User: The target is a GIY-YIG catalytic domain-containing protein from Clostridium.

Target sequence: MKIISGIYKIEDFKTGNVYVGSADQDNGIKKRWSNHLTHLRNGEHYYKELQEPYKIDKNRIKWEILEECGDDELQERENYWIYYCSLVDGWTVINKQKNAVRKSKVKDKSKMIKAQTGENNGHCTKLTKENVFQILNMVKKGIDREKIAAKFDIYPSYISRFGKDRWVKAYKEWKEKEIVTSANVQPH

Starting minibinder: DLREFEILMEIYLRLKRELRKVDSDSDDGKEIRALMEILEKMMRKLPPFTARELRELIKARRAQ

Backbone model:
Amino acid sequence: MKIISGIYKIEDFKTGNVYVGSADQDNGIKKRWSNHLTHLRNGEHYYKELQEPYKIDKNRIKWEILEECGDDELQERENYWIYYCSLVDGWTVINKQKNAVRKSKVKDKSKMIKAQTGENNGHCTKLTKENVFQILNMVKKGIDREKIAAKFDIYPSYISRFGKDRWVKAYKEWKEKEIVTSANVQPH
Amino acid sequence: DLREFEILMEIYLRLKRELRKVDSDSDDGKEIRALMEILEKMMRKLPPFTARELRELIKARRAQ
């Protein structure tokens, strides 16, 4: 199954109410839509502006992918589309983030997760998790780092950050999969 | 128009990246946040878009 990370919208075509959401590579847009649909079917969706229309006529609710993009770009592209949609005549962006001042509340220190976990957009590149796995495998095979960087349109030094302060979770996953391969390192 | 929005939004997003690199409460962080606030106000004053324009942008980008 293809997993699509990116930005999507859910719209009530009669009112112009629009929710802008995002999905990372671990979940994907289709899984996020399935979750939304489950809540709508059960009458328990968080946004009344979608729940009430769904009760009346589920066909008023339209689902659309706005942009496919990598995990490290989700926050920026989500902000882009929230602002774009907020400038569309007749539309109302219903996102709670849009209504709540973003710099808000220190209590929920979620707004500025300094991604010590390493999914940063250091070169405005659009690497996916699968790309990172490919890069790590190529490095393990001894392929020249500069050739790898050229193939993926990144700086060679960016590869050195994998597992340190970029793509930390993906590096751990890749490393755990290497257990079988490391058992083969000693065939000679 | 779309061109002006794209310029303002590009600058806004670059500032947001720079803000991640510094302490938000530092002098540099405060200055970046102030600039971002100005850009938000400028974007809110732009003439409105239409739903048709957004759908045309999506189609051109995705080639559906």

Advisor: All structures and binding effects here are computed, not measured, and may be mistaken.

User: What happens in the first round with A51G, in the binder's third helix?

Advisor: Predicted binding is reduced. The binder's Ala51 rests its methyl group against Trp91 in a target loop, and with glycine there is no reliable placement of the binder. Glycine removes that methyl and tends to loosen helices, so either effect may contribute.

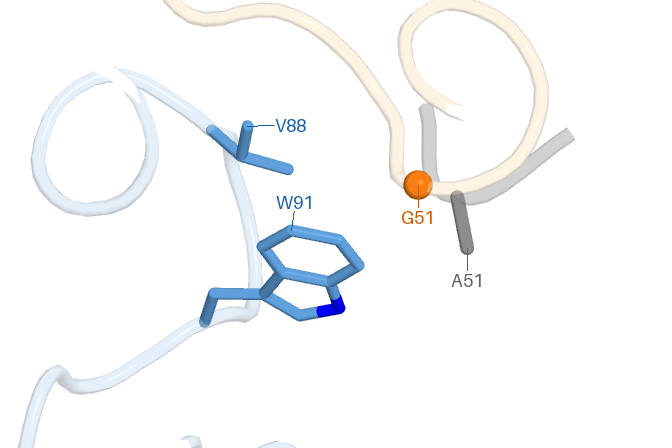
A51G beside target Val88 and Trp91, with the old side chain gray, the new residue orange and the target's residues blue. Here and below, any dashes link polar atoms that lie close in one sampled model; a bond that most other predictions lack is treated as absent in the text.

User: What about R17K, in the first helix?

Advisor: It comes out behind the starting design in the prediction. The binder's Arg17 lies against the target's Glu76 and forms a salt bridge with it, while the lysine variant's pose is uncertain. Lysine keeps the charge, which suggests that arginine's reach or its broad guanidinium group also matters.

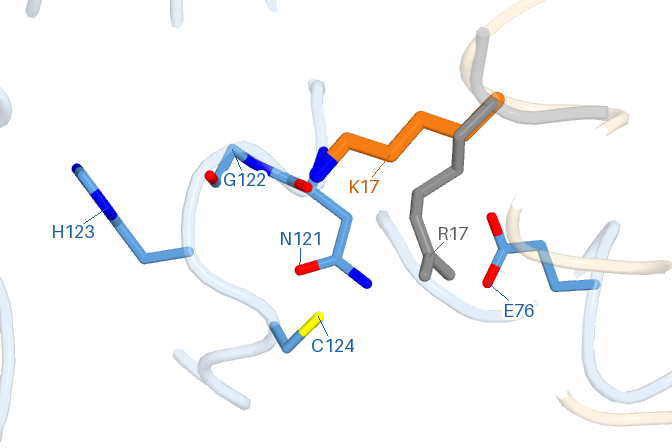
R17K overlaid on the earlier pose, with target Glu76 and Asn121 through Cys124.

User: And the same swap in the third helix, R61K?

Advisor: The modelled interaction gets weaker. The binder's Arg61 pairs with the target's Glu67 while sitting near the positively charged target Arg77. Shorter lysine may balance that attraction and repulsion less well, though its contacts cannot be read with confidence.

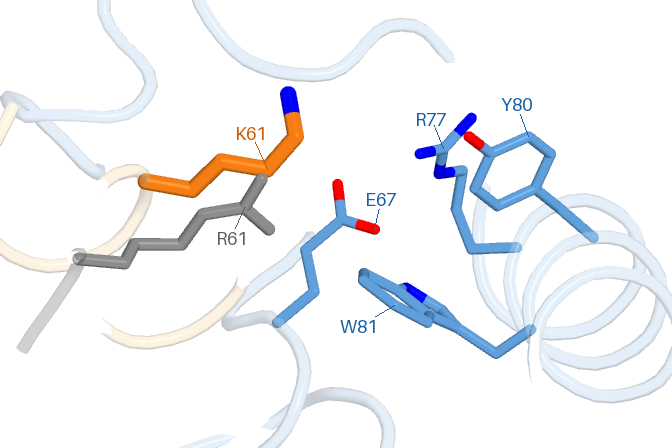
R61K among target Glu67, Arg77, Tyr80 and Trp81.

User: How does M9F in the first helix fare together with F49I, in the loop before the third?

Advisor: The pair makes a poorer predicted binder, with no dependable pose. The binder's Met9 fits against target Asn79, Tyr80 and Tyr83. Its Phe49 covers target Tyr84, Leu87 and Val88 and makes backbone hydrogen bonds to Leu87 and Asp89. Both replacements stay hydrophobic, so shape is a likely problem, but this round cannot separate their effects.

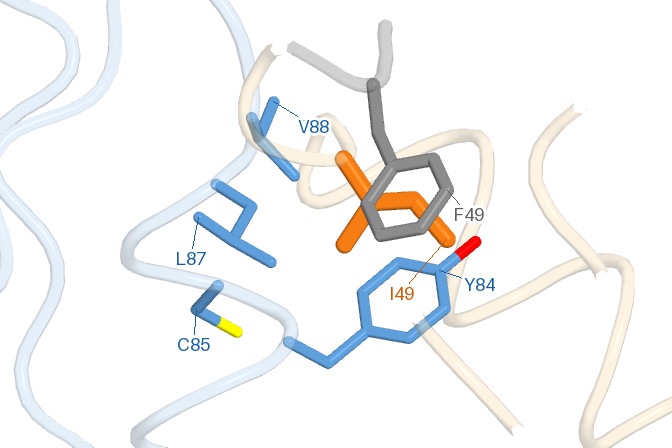
F49I overlaid on the earlier pose, near target Tyr84, Cys85, Leu87 and Val88.

User: What does R61I do?

Advisor: This change is expected to reduce affinity. Isoleucine cannot make the binder's salt bridge to target Glu67, and the complex becomes uncertain. Since lysine also falls behind, this position seems to prefer arginine's long, hydrogen-bonding side chain.

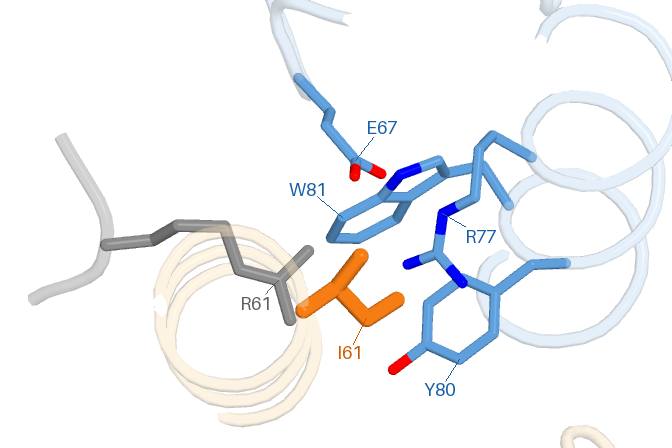
R61I superimposed on the earlier pose, with target Glu67, Arg77, Tyr80 and Trp81.

User: What about P48D in the loop, with R62F near the binder's end?

Advisor: Together they come out behind in the prediction, without a clear binding arrangement. The binder's Pro48 leans on target Asp89, while its Arg62 only grazes target Ile65. Aspartate would put two negative charges together and give up proline's rigidity, although the phenylalanine could also be responsible.

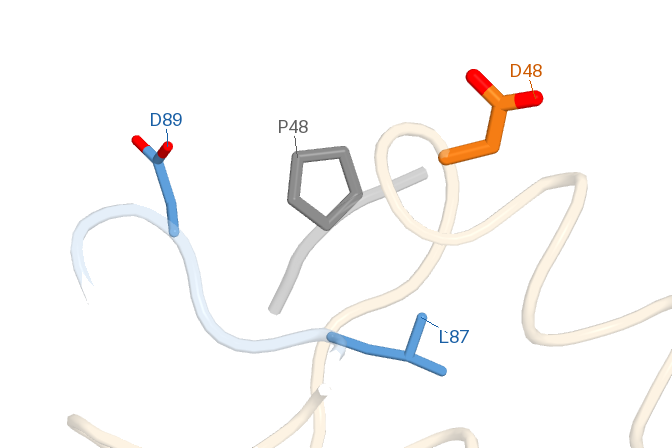
P48D overlaid on the earlier pose, beside target Leu87 and Asp89.

User: And M43F, in the second helix?

Advisor: Predicted binding is reduced, so the starting design remains the running best. The binder's Met43 makes only marginal contact with target Tyr83 and Leu87, and the variant cannot be placed reliably. A rigid ring may fit poorly here, but such light contacts do not explain the loss.

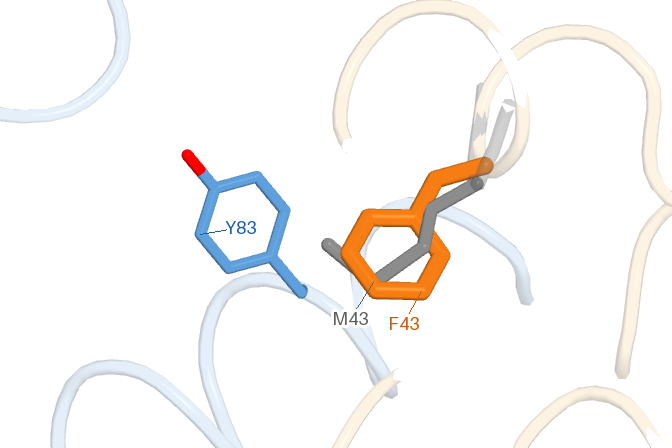
M43F superimposed on the earlier pose, next to target Tyr83.

User: What comes of K16A, in the first helix?

Advisor: The modelled interaction gets much stronger, and this becomes the running best. The binder's Lys16 just brushes target Asn79, whereas Ala16 has no consistent target contact, and the binder shifts position. No new contact at this residue explains the gain. Removing a long, charged side chain may let the surfaces settle together, and alanine also suits a helix.

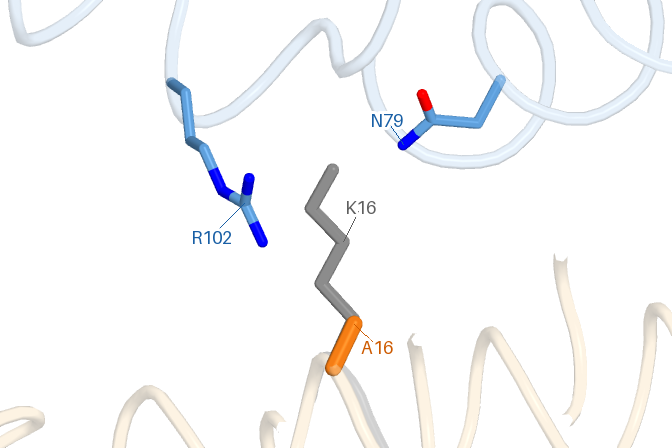
K16A with target Asn79 and Arg102.

User: With K16A carried forward, what do the loop changes L46I and F49Y do?

Advisor: They make a far poorer predicted binder, whose pose is unresolved. In the running best, the binder's Leu46 touches target Leu87, and its Phe49 lies on target Tyr84, Leu87 and Val88. Tyrosine's hydroxyl may be costly to bury in this greasy patch, or isoleucine's branching may disturb the loop. Neither change is isolated here.

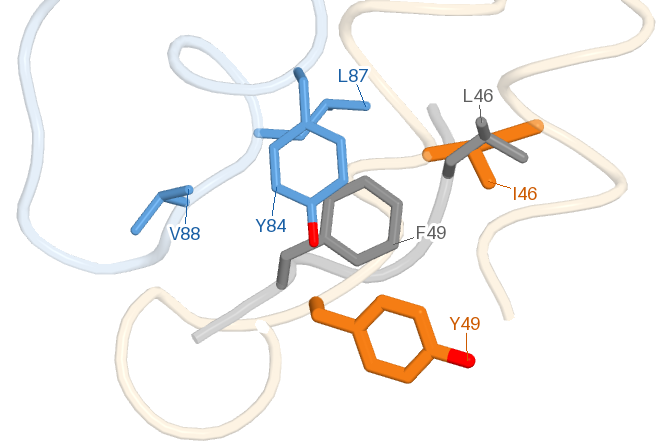
F49Y and L46I overlaid on the earlier pose, with target Tyr84, Leu87 and Val88.

User: How does R17Y compare?

Advisor: It falls far behind the running best in the prediction and gives no trustworthy pose. Tyrosine cannot replace the salt bridge from binder Arg17 to target Glu76. Alongside the lysine result, this suggests a need for both arginine's charge and its geometry.

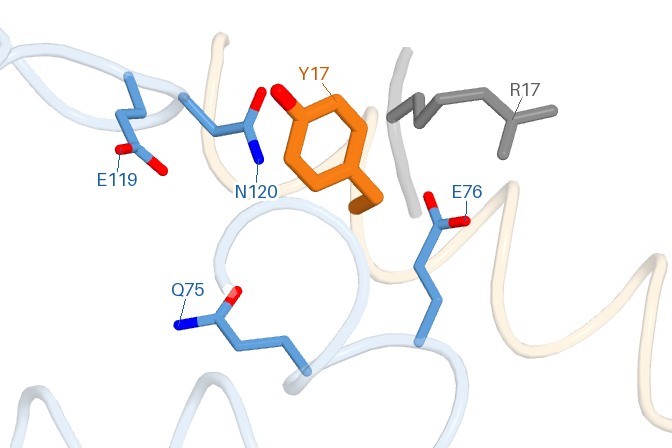
R17Y set on the earlier pose, with target Gln75, Glu76, Glu119 and Asn120.

User: What about F49M by itself?

Advisor: Predicted binding is sharply reduced, and the binder's placement becomes doubtful. Methionine is hydrophobic, but its flexible chain probably covers target Tyr84, Leu87 and Val88 less well than a flat ring. The binder's Phe49 may also steady its loop for the backbone hydrogen bonds to target Leu87 and Asp89.

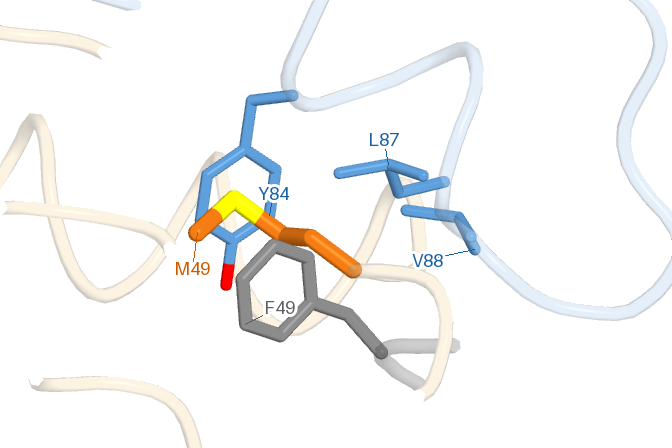
F49M overlaid on the earlier pose, against target Tyr84, Leu87 and Val88.

User: What happens with L13Q, in the first helix?

Advisor: The modelled interaction gets much weaker. The binder's Leu13 sits against target Glu76, and no reliable contacts emerge for glutamine. Glutamate has a nonpolar stretch below its charged tip, so leucine may suit this neighbor better than a polar amide does.

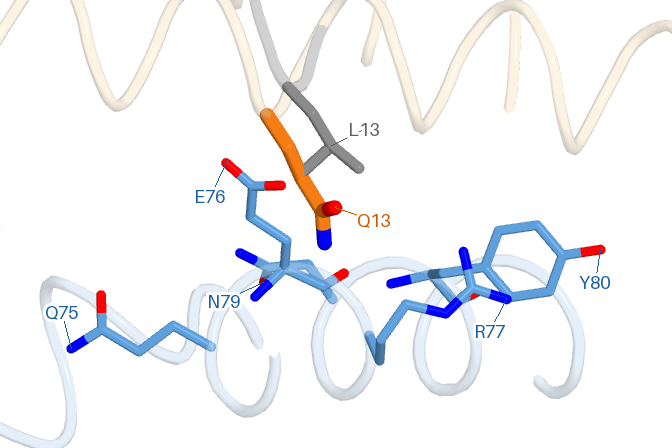
L13Q superimposed on the earlier pose, with target Gln75, Glu76, Arg77, Asn79 and Tyr80.

User: And L13V at the same position?

Advisor: It is expected to reduce affinity greatly, and again the pose is uncertain. Valine is nonpolar, but it may be too short to reach target Glu76 and is less comfortable in a helix. The two variants suggest that leucine's shape matters along with its hydrophobicity.

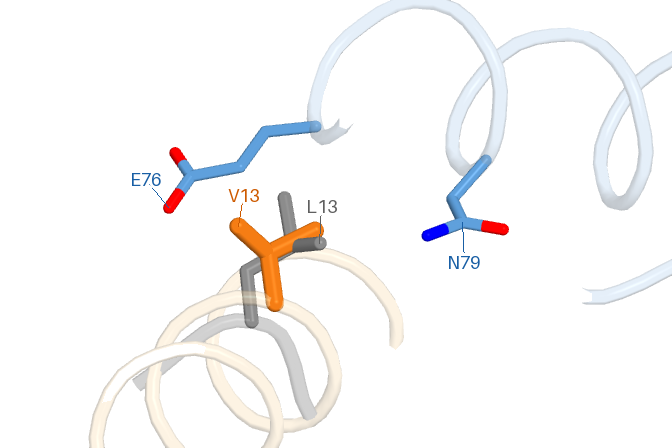
L13V overlaid on the earlier pose, near target Glu76 and Asn79.

User: What does E40G in the second helix do alongside L57F in the third?

Advisor: The result is a much poorer predicted binder with no settled pose. The binder's Glu40 touches and hydrogen-bonds to target Tyr83, while its Leu57 nestles against target Trp81 and Tyr84. Glycine removes that hydrogen bond, and phenylalanine may crowd the rings. Either or both could cause the drop.

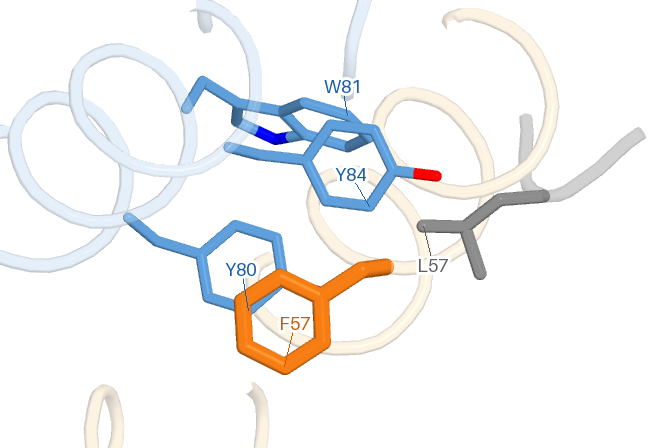
L57F set on the earlier pose, among target Tyr80, Trp81 and Tyr84.

User: How about R20K, in the first helix?

Advisor: Predicted binding is improved, and R20K joins K16A in the running best. Before this change, the binder's Arg20 forms a salt bridge with target Glu76. Lys20 instead hydrogen-bonds to target Gln75 as the binder repositions. Binder Arg17 already pairs with Glu76, so a second arginine there may be worth less than a lysine with its own partner.

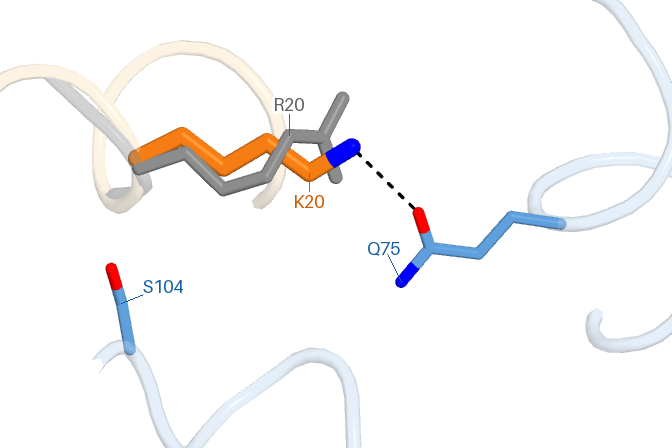
R20K with target Gln75 and Ser104, the previous binder overlaid on the new pose.

User: What does M9F do alone on that design?

Advisor: It comes out far behind in the prediction, with no convincing pose. The binder's Met9 can bend to fit target Asn79, Tyr80 and Tyr83, where a bulky, rigid ring probably cannot. Here the change is unfavorable even without F49I.

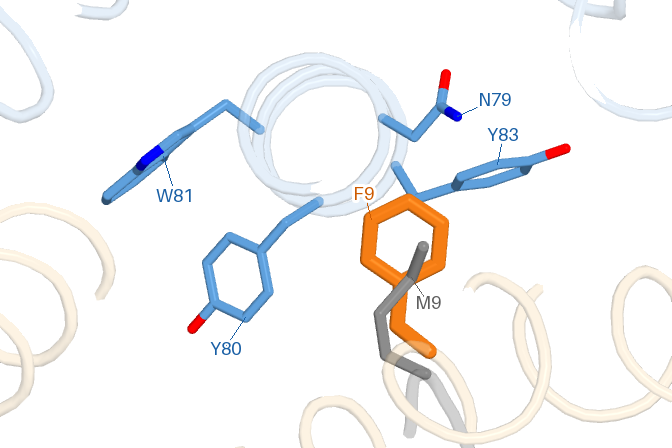
M9F overlaid on the earlier pose, with target Asn79, Tyr80, Trp81 and Tyr83.

User: And A51G, now on the design carrying K16A and R20K?

Advisor: The modelled interaction gets weaker. The binder's contact from Ala51 to target Trp91 disappears, Gly51 finds no lasting partner, and the pose moves. Binder Leu46 gains a contact with target Leu87, but binder Leu54 leaves target Trp81 and binder Arg55 loses its salt bridge to target Glu11. The small methyl group thus appears to help seat the whole third helix.

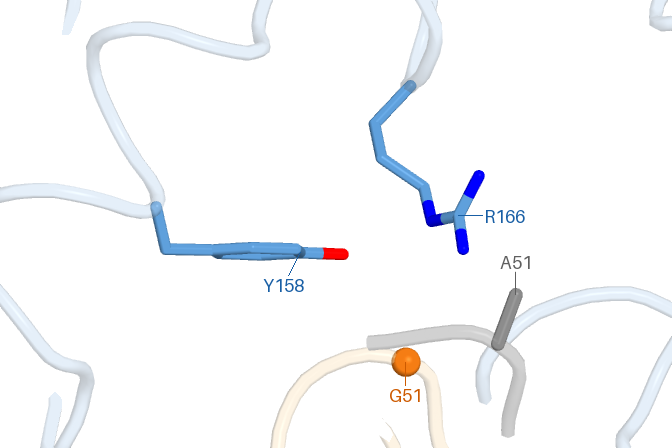
A51G with target Tyr158 and Arg166, the previous binder overlaid on the new pose.

User: What about R44M in the second helix with I58V in the third?

Advisor: This pair is expected to enhance affinity, and both changes enter the running best. The binder's Arg44 hardly reaches target Leu87, whereas Met44 lies against target Tyr83, Ser86 and Arg102. Binder Val58 keeps isoleucine's contact with target Leu66 and adds Trp81, and in the shifted pose binder Leu54 reaches target Val88. Neutral methionine may be a better neighbor for Arg102, and smaller valine may let its helix sit closer, but neither can be credited alone.

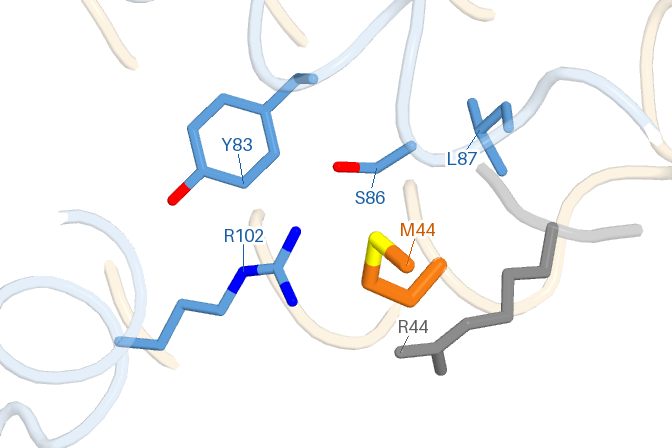
R44M among target Tyr83, Ser86, Leu87 and Arg102.

User: Which design is best overall?

Advisor: The one carrying K16A, R20K, R44M and I58V. It is a far better predicted binder than the start, and its interface is modelled with confidence.

Final sequence: DLREFEILMEIYLRLARELKKVDSDSDDGKEIRALMEILEKMMMKLPPFTARELRELVKARRAQ

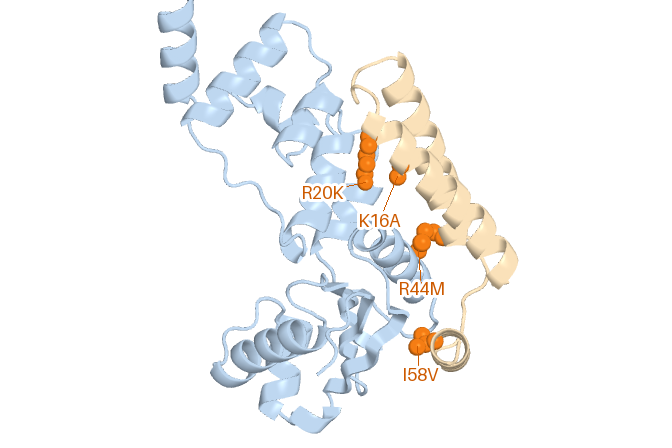
The whole final complex, with the target pale blue, the binder pale orange and side chains that differ from the start as orange spheres.

User: What does this target want from a binder?

Advisor: The predictions favor closely fitted hydrophobic side chains along the target helix bearing Tyr80, Trp81, Tyr83, Tyr84 and Leu87, and on the loop after it. On the binder, that means flexible Met9, the plain aromatic ring of Phe49 with its backbone hydrogen bonds, and small Ala51 against target Trp91. The binder's Leu2, Phe5 and Leu54 extend this surface, though they are never varied. Its Met44, Leu57 and Val58 also fit, with evidence only from paired changes.

Around target Gln75 and Glu76, the predictions favor binder Leu13 for packing, Arg17 for the salt bridge and Lys20 for a hydrogen bond, with alanine preferred to lysine at position 16. The binder's Glu6 and Arg61 hydrogen-bond to target Tyr80 in the final model, as its Tyr12 and Glu40 do to target Tyr83.

The predictions argue against phenylalanine at binder positions 9 and 43, glycine at 51, and the tested replacements for Leu13, Arg17, Phe49 and Arg61. Even a conservative swap depends on its surroundings: lysine in place of arginine is favored at position 20 and disfavored at 17 and 61.